Reading a nanobody interface, one step at a time

The surface this nanobody covers is mostly helical, with loops and a little strand at its edges. It mixes greasy side chains with charged ones, and it belongs to a cobalamin-dependent protein from Rhodobacterales.

The target's sequence: MSATDRKNTRGRVLVAKVGLDGHDRGAKVLTRMLGDQGFEVFYLGVRSTPRQIALKAFEEAVDAIAISLLSGAHVEVAHAIRAELQAAGIDHVAVSMGGLIPLGDAEALHAAGVSRCFHPGRGDDSPTAVAGIFDELVAQSRAGAESKS

The starting nanobody, 125 residues long: QVQLQESGGGLVQAGGSLRLSCAASGHTISRYIVGWFRQAPGKEREFVGAIARFGDYTSYADSVKDRFTISRDNAKNTVYLEMNNLKPEDTAVYYCAASGPYPRSLSLSEGYAYWGQGTQVTVSS

This is the structural model for those sequences.
């Protein structure tokens, strides 16, 4: 019965914290929030590398990845993750990025394959708003997967 | 659509090695994630490992990690399972399987649409 049970999930989301700092409060809050909203959520702990993220996304067949990054190098990390997803054959997977992201980086992040950026204080903090954003990411991912068949 | 046939099974002593082949026909194997599963008598079919469509990404069950290696040869339309340091507990019928349309956890048989007939591996002590 497990195959039909999986059709009822709102989507499969990998939440990961990248970089050397050990702060993971925002990532754990997001993980809990998405789980409460009906997503299957996989949490890949702090200091995950782009390769580890791609491997976990491959293993769990996720629809979307949410990256939390407190320090700089957002654009570099985004490029590295997209390259690893390509190498894993799952480049349809949607990527979002949050944390202390300079507003001026948004265009470069989109060019690097990040579909959505979360900015503190922009009013997209409510559980319902966050869930809606991830509905869009899941839909994007599944559409991309179908077009590559 | 794709048809899979395993080969290379047989009897081997504990500590030995064996290489299984999963030959594809009808479509190119590079279009699919390929998984290996095994089923011992009286047990549920269990995940052994999987390899990505066209990259080198692999994933393995803990029980076989560091002993088994999955590789592909797209020119021969074949995926391999190299098994080293075999144990009596590895005795099973081994199946290769090709993914269906997305998205499934690799370790779940429900994520695979096309299955081979299986090849017996027997490890004597």
């Amino acid at each position: 019965m497990s195959a039909t049970d999986r059709k009822n999930t709102r989507g499969r989301v990998l939440v990961a914290k990248v970089g050397l700092d050990g702060h993971d409060r925002g990532a754990k809050v997001l993980t809990r929030m998405l789980g409460d909203q009906g997503f299957e959520v996989f949490y890949l702990g702090v200091r995950s590398t782009p390769r580890q993220i791609a491997l976990k996304a491959f293993e769990e067949a996720v629809d979307a990845i949410a990256i939390s990054l407190l320090s700089g190098a957002h654009v570099e990390v985004a490029h590295a993750i997209r390259a690893e997803l390509q190498a894993a054959g799952i480049d349809h997977v949607a990527v979002s990025m949050g944390g202390l992201i300079p507003l001026g980086d948004a265009e470069a992040l989109h060019a690097a394959g990040v579909s959505r950026c979360f900015h503190p204080g922009r009013g997209d903090d409510s559980p319902t708003a966050v869930a809606g954003i991830f509905d869009e990411l899941v839909a994007q991912s599944r559409a991309g997967a179908e077009s590559k068949s | 659509q794709v048809q899979l046939q395993e080969s290379g099974g047989g009897l081997v002593q504990a500590g030995g090695s064996l290489r299984l082949s999963c030959a594809a026909s009808g479509h190119t194997i590079s279009r699919y994630i390929v998984g290996w599963f095994r089923q011992a008598p009286g047990k549920e079919r269990e995940f052994v490992g999987a390899i990505a469509r066209f990259g080198d990404y692999t994933s393995y069950a803990d029980s076989v990690k560091d002993r088994f290696t999955i590789s592909r040869d797209n020119a021969k339309n074949t995926v391999y399972l190299e098994m080293n340091n075999l144990k009596p507990e590895d005795t099973a019928v081994y199946y290769c399987a090709a993914s269906g349309p997305y998205p499934r956890s690799l370790s779940l048989s429900e994520g695979y649409a096309y299955w081979g007939q299986g090849t017996q591996v027997t490890v004597s002590s």

All structures and binding effects here are predicted by computer, and none has been measured. Numbering runs sequentially along each chain and follows no antibody scheme. A script chooses the changes, always in the binder, and each step is compared with the current lead, initially the starting design. The binder's antigen-binding loops are called CDR1, CDR2 and CDR3.

What happens on changing arginine 53 to isoleucine in CDR2 and leucine 106 to isoleucine in CDR3? The variant is inferior by the score. In the lead, Arg53 grazes the target's Gly89, while Leu106 rests against the target's Phe58 and Glu59 and forms a backbone-to-backbone hydrogen bond with the latter. The variant cannot be placed reliably, so its contacts are unknown, and this step cannot divide the blame.

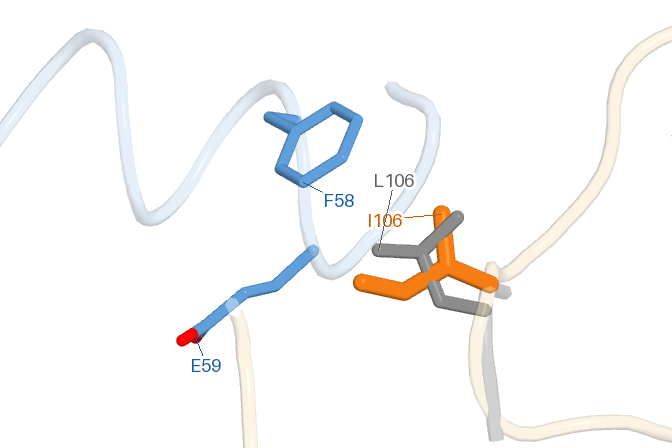
Leucine 106 to isoleucine, overlaid on the earlier pose by target Phe58 and Glu59, with the old side chain gray, the new one orange and target residues blue. Here and below, any dashes link polar atoms that lie close in one sampled model; a bond that most other predictions lack is treated as absent in the text.

How does leucine 108 to phenylalanine, in CDR3, fare? The modelled interface deteriorates sharply. Leu108 has no lasting contact with the target, so contacts do not explain why the pose becomes uncertain. Perhaps the bulkier ring disturbs the shape of the loop.

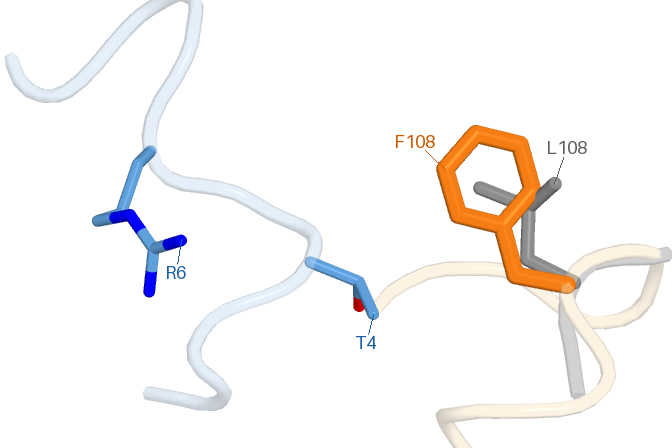
Leucine 108 to phenylalanine, with target Thr4 and Arg6.

What about arginine 53 to isoleucine together with proline 103 to glycine in CDR3? The pair is predicted to bind more weakly, and no dependable pose emerges. Pro103 lies against the target's Ala61, and glycine removes its rigid ring, while isoleucine removes the charge and reach of Arg53. Either could be responsible on this evidence.

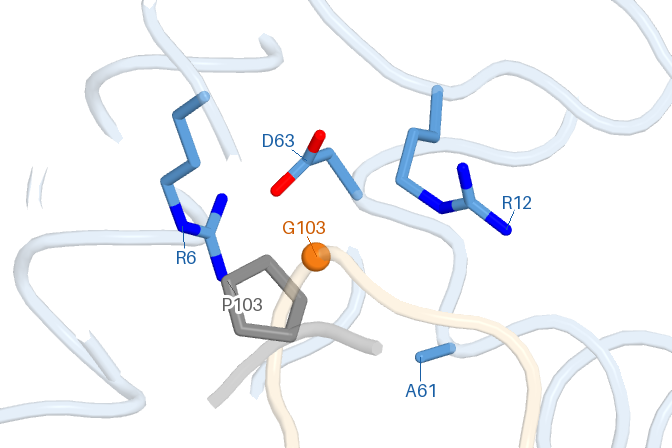
Proline 103 to glycine, with target Arg6, Arg12, Ala61 and Asp63.

What follows from leucine 106 to arginine? This variant is inferior by the score, with an unsettled position on the target. A positive charge might seem suited to the target's nearby Glu59, but Leu106 also touches the target's Phe58 ring. A compact, greasy side chain probably fits there better than a long, charged one.

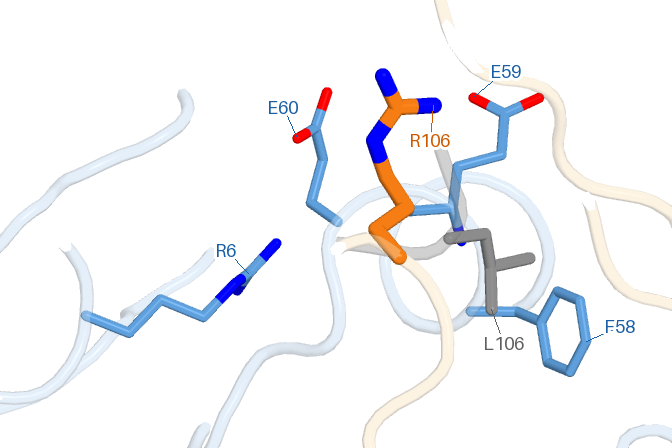
Leucine 106 to arginine, with target Arg6, Phe58, Glu59 and Glu60.

Suppose the changes are arginine 53 to serine and serine 105 to leucine, in CDR2 and CDR3? Predicted binding is far weaker. Ser105 hydrogen-bonds to the target's Glu60, which a leucine side chain cannot do. That is a plausible cost, though Arg53 is shortened too and the variant yields no trustworthy pose to inspect.

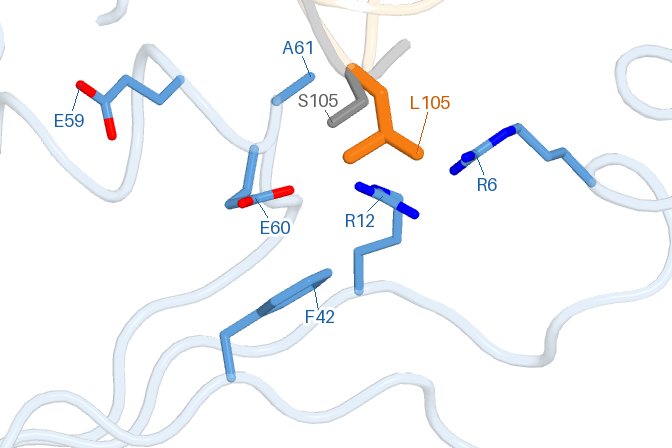
Serine 105 to leucine, overlaid on the earlier pose near target Arg12, Glu59 and Glu60.

How does the design respond to arginine 31 to isoleucine in CDR1, with tyrosine 57 to glutamine in CDR2? The modelled interface deteriorates greatly and the pose is left in doubt. Arg31 only brushes the target's Ser149. Tyr57, however, hydrogen-bonds to the target's Arg51 and Glu84 and nestles among its Ala54, Leu55, Phe58, Ala87 and Ala88. Glutamine is polar but lacks the ring, making it the likelier culprit, although it is not tested alone.

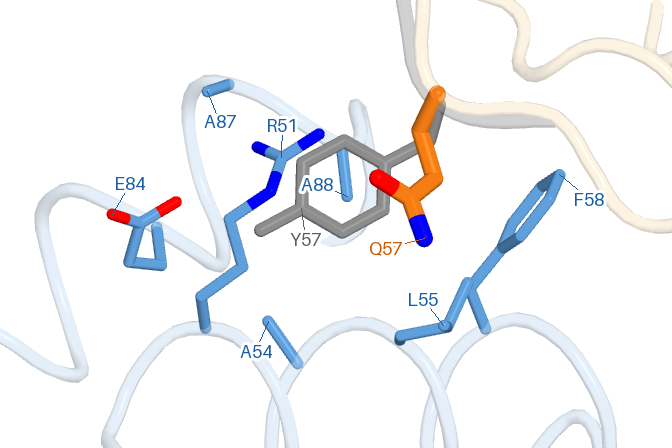
Tyrosine 57 to glutamine, overlaid on the earlier pose among target Arg51, Leu55, Phe58 and Glu84.

What comes of two neighbouring CDR3 changes, arginine 104 to proline and serine 105 to tyrosine? The result is far inferior by the score, with no reliable placement. Arg104 skims the target's Arg6, Glu60 and Ala61. Proline could constrain the loop, and tyrosine holds its hydroxyl much farther out than the serine that bonds to the target's Glu60. The two effects cannot be separated.

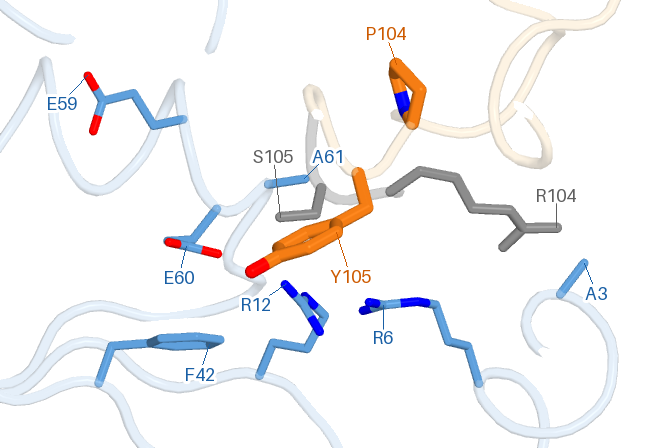
Arginine 104 to proline and serine 105 to tyrosine, overlaid on the earlier pose near target Arg6, Glu60 and Ala61.

Where does tyrosine 57 to leucine take the design? It is predicted to bind much more weakly, and its pose is uncertain. Leucine stays hydrophobic but gives up both the flat ring and the hydroxyl. Since this change comes alone, it suggests that greasiness is not enough for a site flanked by the target's Arg51 and Glu84.

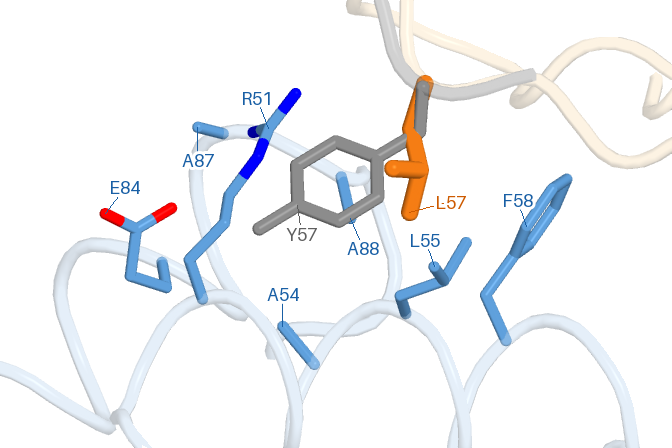
Tyrosine 57 to leucine, with target Arg51, Ala54, Leu55 and Glu84.

What if serine 59 to tyrosine, in CDR2, accompanies leucine 108 to phenylalanine? The modelled interface deteriorates badly, leaving no clear binding arrangement. Ser59 touches and hydrogen-bonds to the target's Glu59, and a large ring might spoil that close fit. But Phe108 already carries a large penalty by itself, so little can be concluded about position 59.

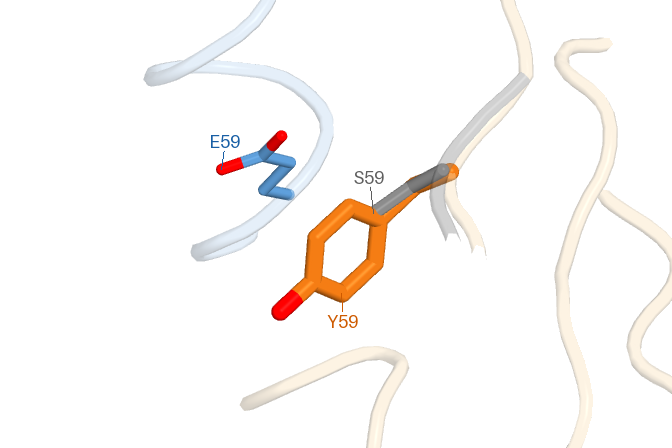
Serine 59 to tyrosine, with target Glu59.

How do serine 105 to leucine and leucine 106 to serine work together? The variant is far inferior by the score and cannot be positioned with confidence. The loop keeps its composition, but the hydroxyl leaves the spot by the target's Glu60 and the greasy group leaves the spot by its Phe58. The order of polar and nonpolar side chains appears to matter.

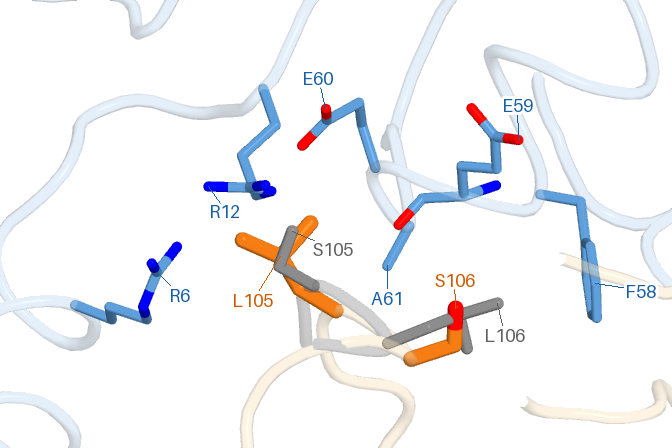
Serine 105 to leucine and leucine 106 to serine, overlaid on the earlier pose by target Phe58, Glu59 and Glu60.

And tyrosine 57 to leucine combined with serine 105 to tyrosine? Binding is predicted to be much weaker, again without a settled pose. The lead's hydrogen-bonding side chains facing the target's Glu84 and Glu60 are both replaced. Leu57 is costly alone, so this shows only that Tyr105 does not rescue it.

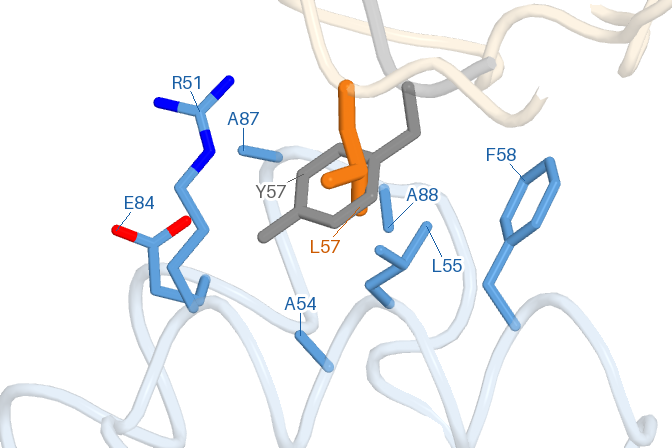
Tyrosine 57 to leucine, with target Arg51, Phe58, Glu84 and Ala88.

What does tyrosine 57 to tryptophan do? The modelled interface deteriorates steeply, and the placement becomes unreliable. Tryptophan is aromatic and can donate a hydrogen bond, but it is wider and has no hydroxyl at its tip. Taken with glutamine and leucine, this suggests that the site favors tyrosine's particular combination of shape and polarity.

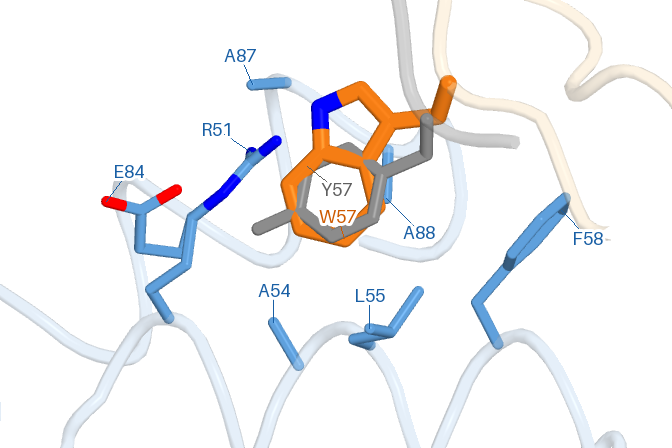
Tyrosine 57 to tryptophan, with target Arg51, Leu55, Phe58 and Glu84.

How does tyrosine 102 to tryptophan, in CDR3, turn out? It is inferior by the score. Tyr102 leans on the target's Ala145, near the end of that chain. The larger ring may be awkward there, but without a credible pose the cause stays open.

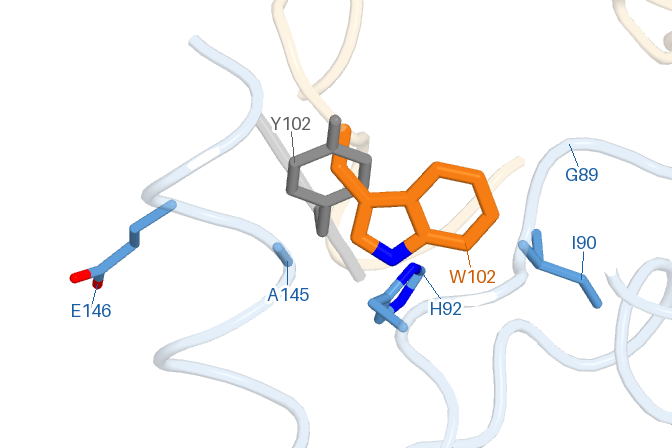
Tyrosine 102 to tryptophan, with target His92, Ala145 and Glu146.

What is the effect of leucine 106 to tyrosine? The variant is predicted to bind far more weakly and has no well-defined pose. An aromatic ring could in principle pair with the target's Phe58. Yet the binder's backbone bonds to the target's Glu59 here, and that close approach may leave little room for long side chains such as tyrosine or arginine.

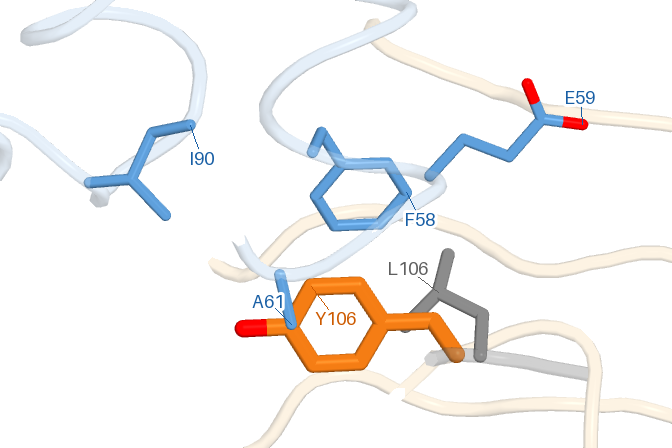
Leucine 106 to tyrosine, with target Phe58, Glu59, Ala61 and Ile90.

What does proline 103 to glycine do on its own? The modelled interface improves greatly, and this variant becomes the current lead. Where proline lay against the target's Ala61, glycine only grazes Ala61 and Arg12. Elsewhere, the binder's Arg53 gains a hydrogen bond to the backbone of the target's Gly89. A more flexible CDR3 may let the whole nanobody seat better. The earlier pairing of this change with isoleucine 53 lost ground, which points to the loss of Arg53 as the cost there.

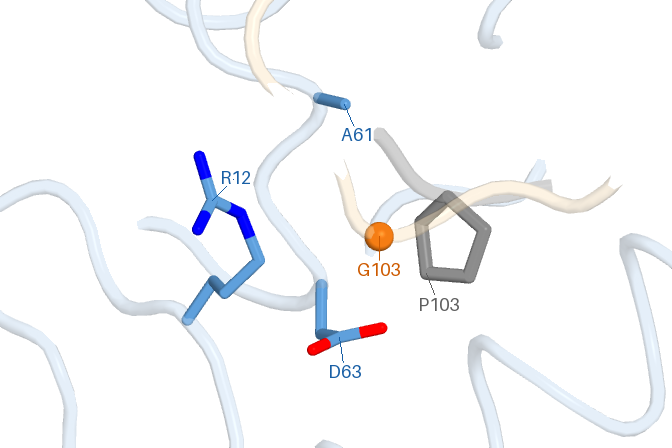
Proline 103 to glycine, with target Arg12, Ala61 and Asp63.

With Gly103 carried forward, what of aspartate 56 to alanine in CDR2 plus leucine 106 to isoleucine? The pair is superior by the score, and both changes enter the current lead. Asp56 brushed the target's Arg51 and Ala87, whereas Ala56 makes no lasting contact. Ile106 keeps leucine's contacts with the target's Phe58 and Glu59, backbone bond included. The binder's Phe54, Tyr57 and Tyr102 lose their packing against the target's Gly89, Phe58 and Ala145, respectively. These contacts do not explain the gain, and neither change can claim it alone.

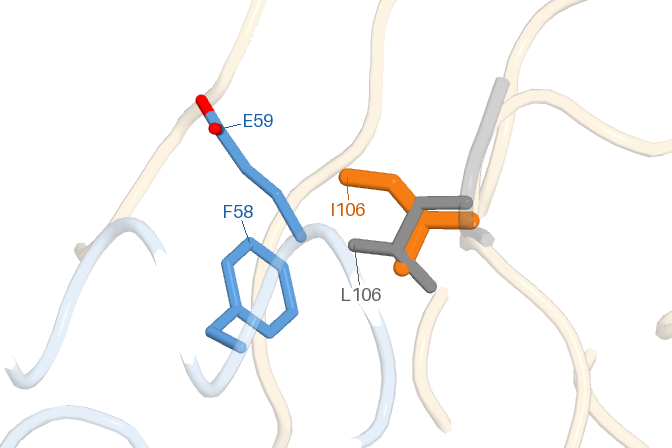
Leucine 106 to isoleucine, with target Phe58 and Glu59.

How does this lead take arginine 53 to glycine and serine 105 to valine? The modelled interface deteriorates severely, and the pose is no longer dependable. In the lead, Arg53 bonds to the target's Gly89 backbone, and Ser105 to the target's Arg12 as well as Glu60. Neither replacement has a side chain that can hydrogen-bond, so both may contribute.

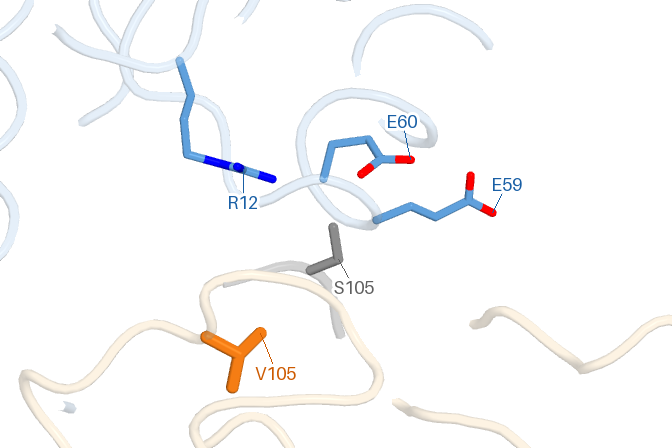
Serine 105 to valine, overlaid on the earlier pose by target Arg12, Glu59 and Glu60.

What results from alanine 52 to proline and arginine 53 to serine, both in CDR2? Predicted binding is much weaker. Pro52 keeps alanine's contacts with the target's Phe58 and Ala88, but Ser53 merely grazes the target's Gly89, without the hydrogen bond. The binder's Ser105 also loses its bond to the target's Arg12. In exchange, the binder's Phe54 meets the target's Gly89 again, and its Ala56 forms a backbone-to-backbone bond with the target's Ala87. These gains evidently do not compensate, though proline's share of the loss is unknown.

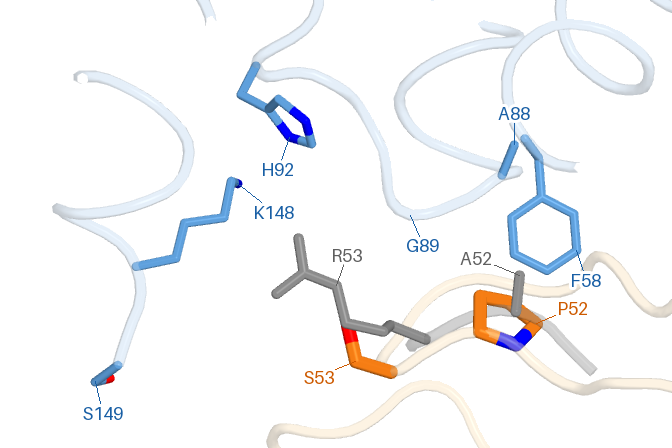
Alanine 52 to proline and arginine 53 to serine, with target Phe58, Ala88 and Gly89.

The best design overall carries aspartate 56 to alanine, proline 103 to glycine and leucine 106 to isoleucine. It is far superior to the start by the score, and its interface is predicted with confidence.

Its sequence: QVQLQESGGGLVQAGGSLRLSCAASGHTISRYIVGWFRQAPGKEREFVGAIARFGAYTSYADSVKDRFTISRDNAKNTVYLEMNNLKPEDTAVYYCAASGPYGRSISLSEGYAYWGQGTQVTVSS

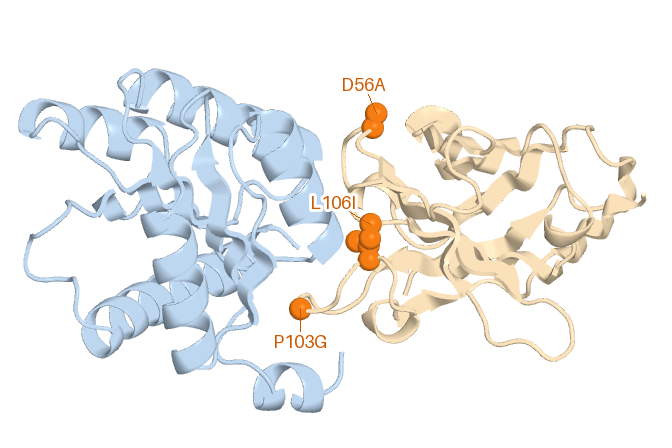
The whole final complex, with the target pale blue, the binder pale orange and the side chains that differ from the start as orange spheres.

What, then, does this target want? The predictions favor tyrosine at binder position 57, lying among the target's Arg51, Ala54, Leu55, Ala87 and Ala88 and bonding to its Glu84. They favor compact hydrophobic residues around the target's Phe58, supplied by the binder's Ile33, Ala52 and Ile106, the last also bonding to the backbone of the target's Glu59. Glycine at binder position 103 gives the clearest gain, probably through loop freedom.

Polar contacts complete the modelled interface. The binder's Arg53 and Arg31 reach the backbone of the target's Gly89 and Ser149, its Ser59 bonds to the target's Glu59, and its Ser105 to the target's Arg12 and Glu60. Every variant replacing one of these scores lower, though always with another change present.

The predictions argue against replacing the binder's Tyr57 or Arg53, against arginine or tyrosine at 106, and against larger rings at 102 or 108. More tentatively, they disfavor greasy or bulky side chains at 105, where a small hydroxyl suits the charged residues across the interface.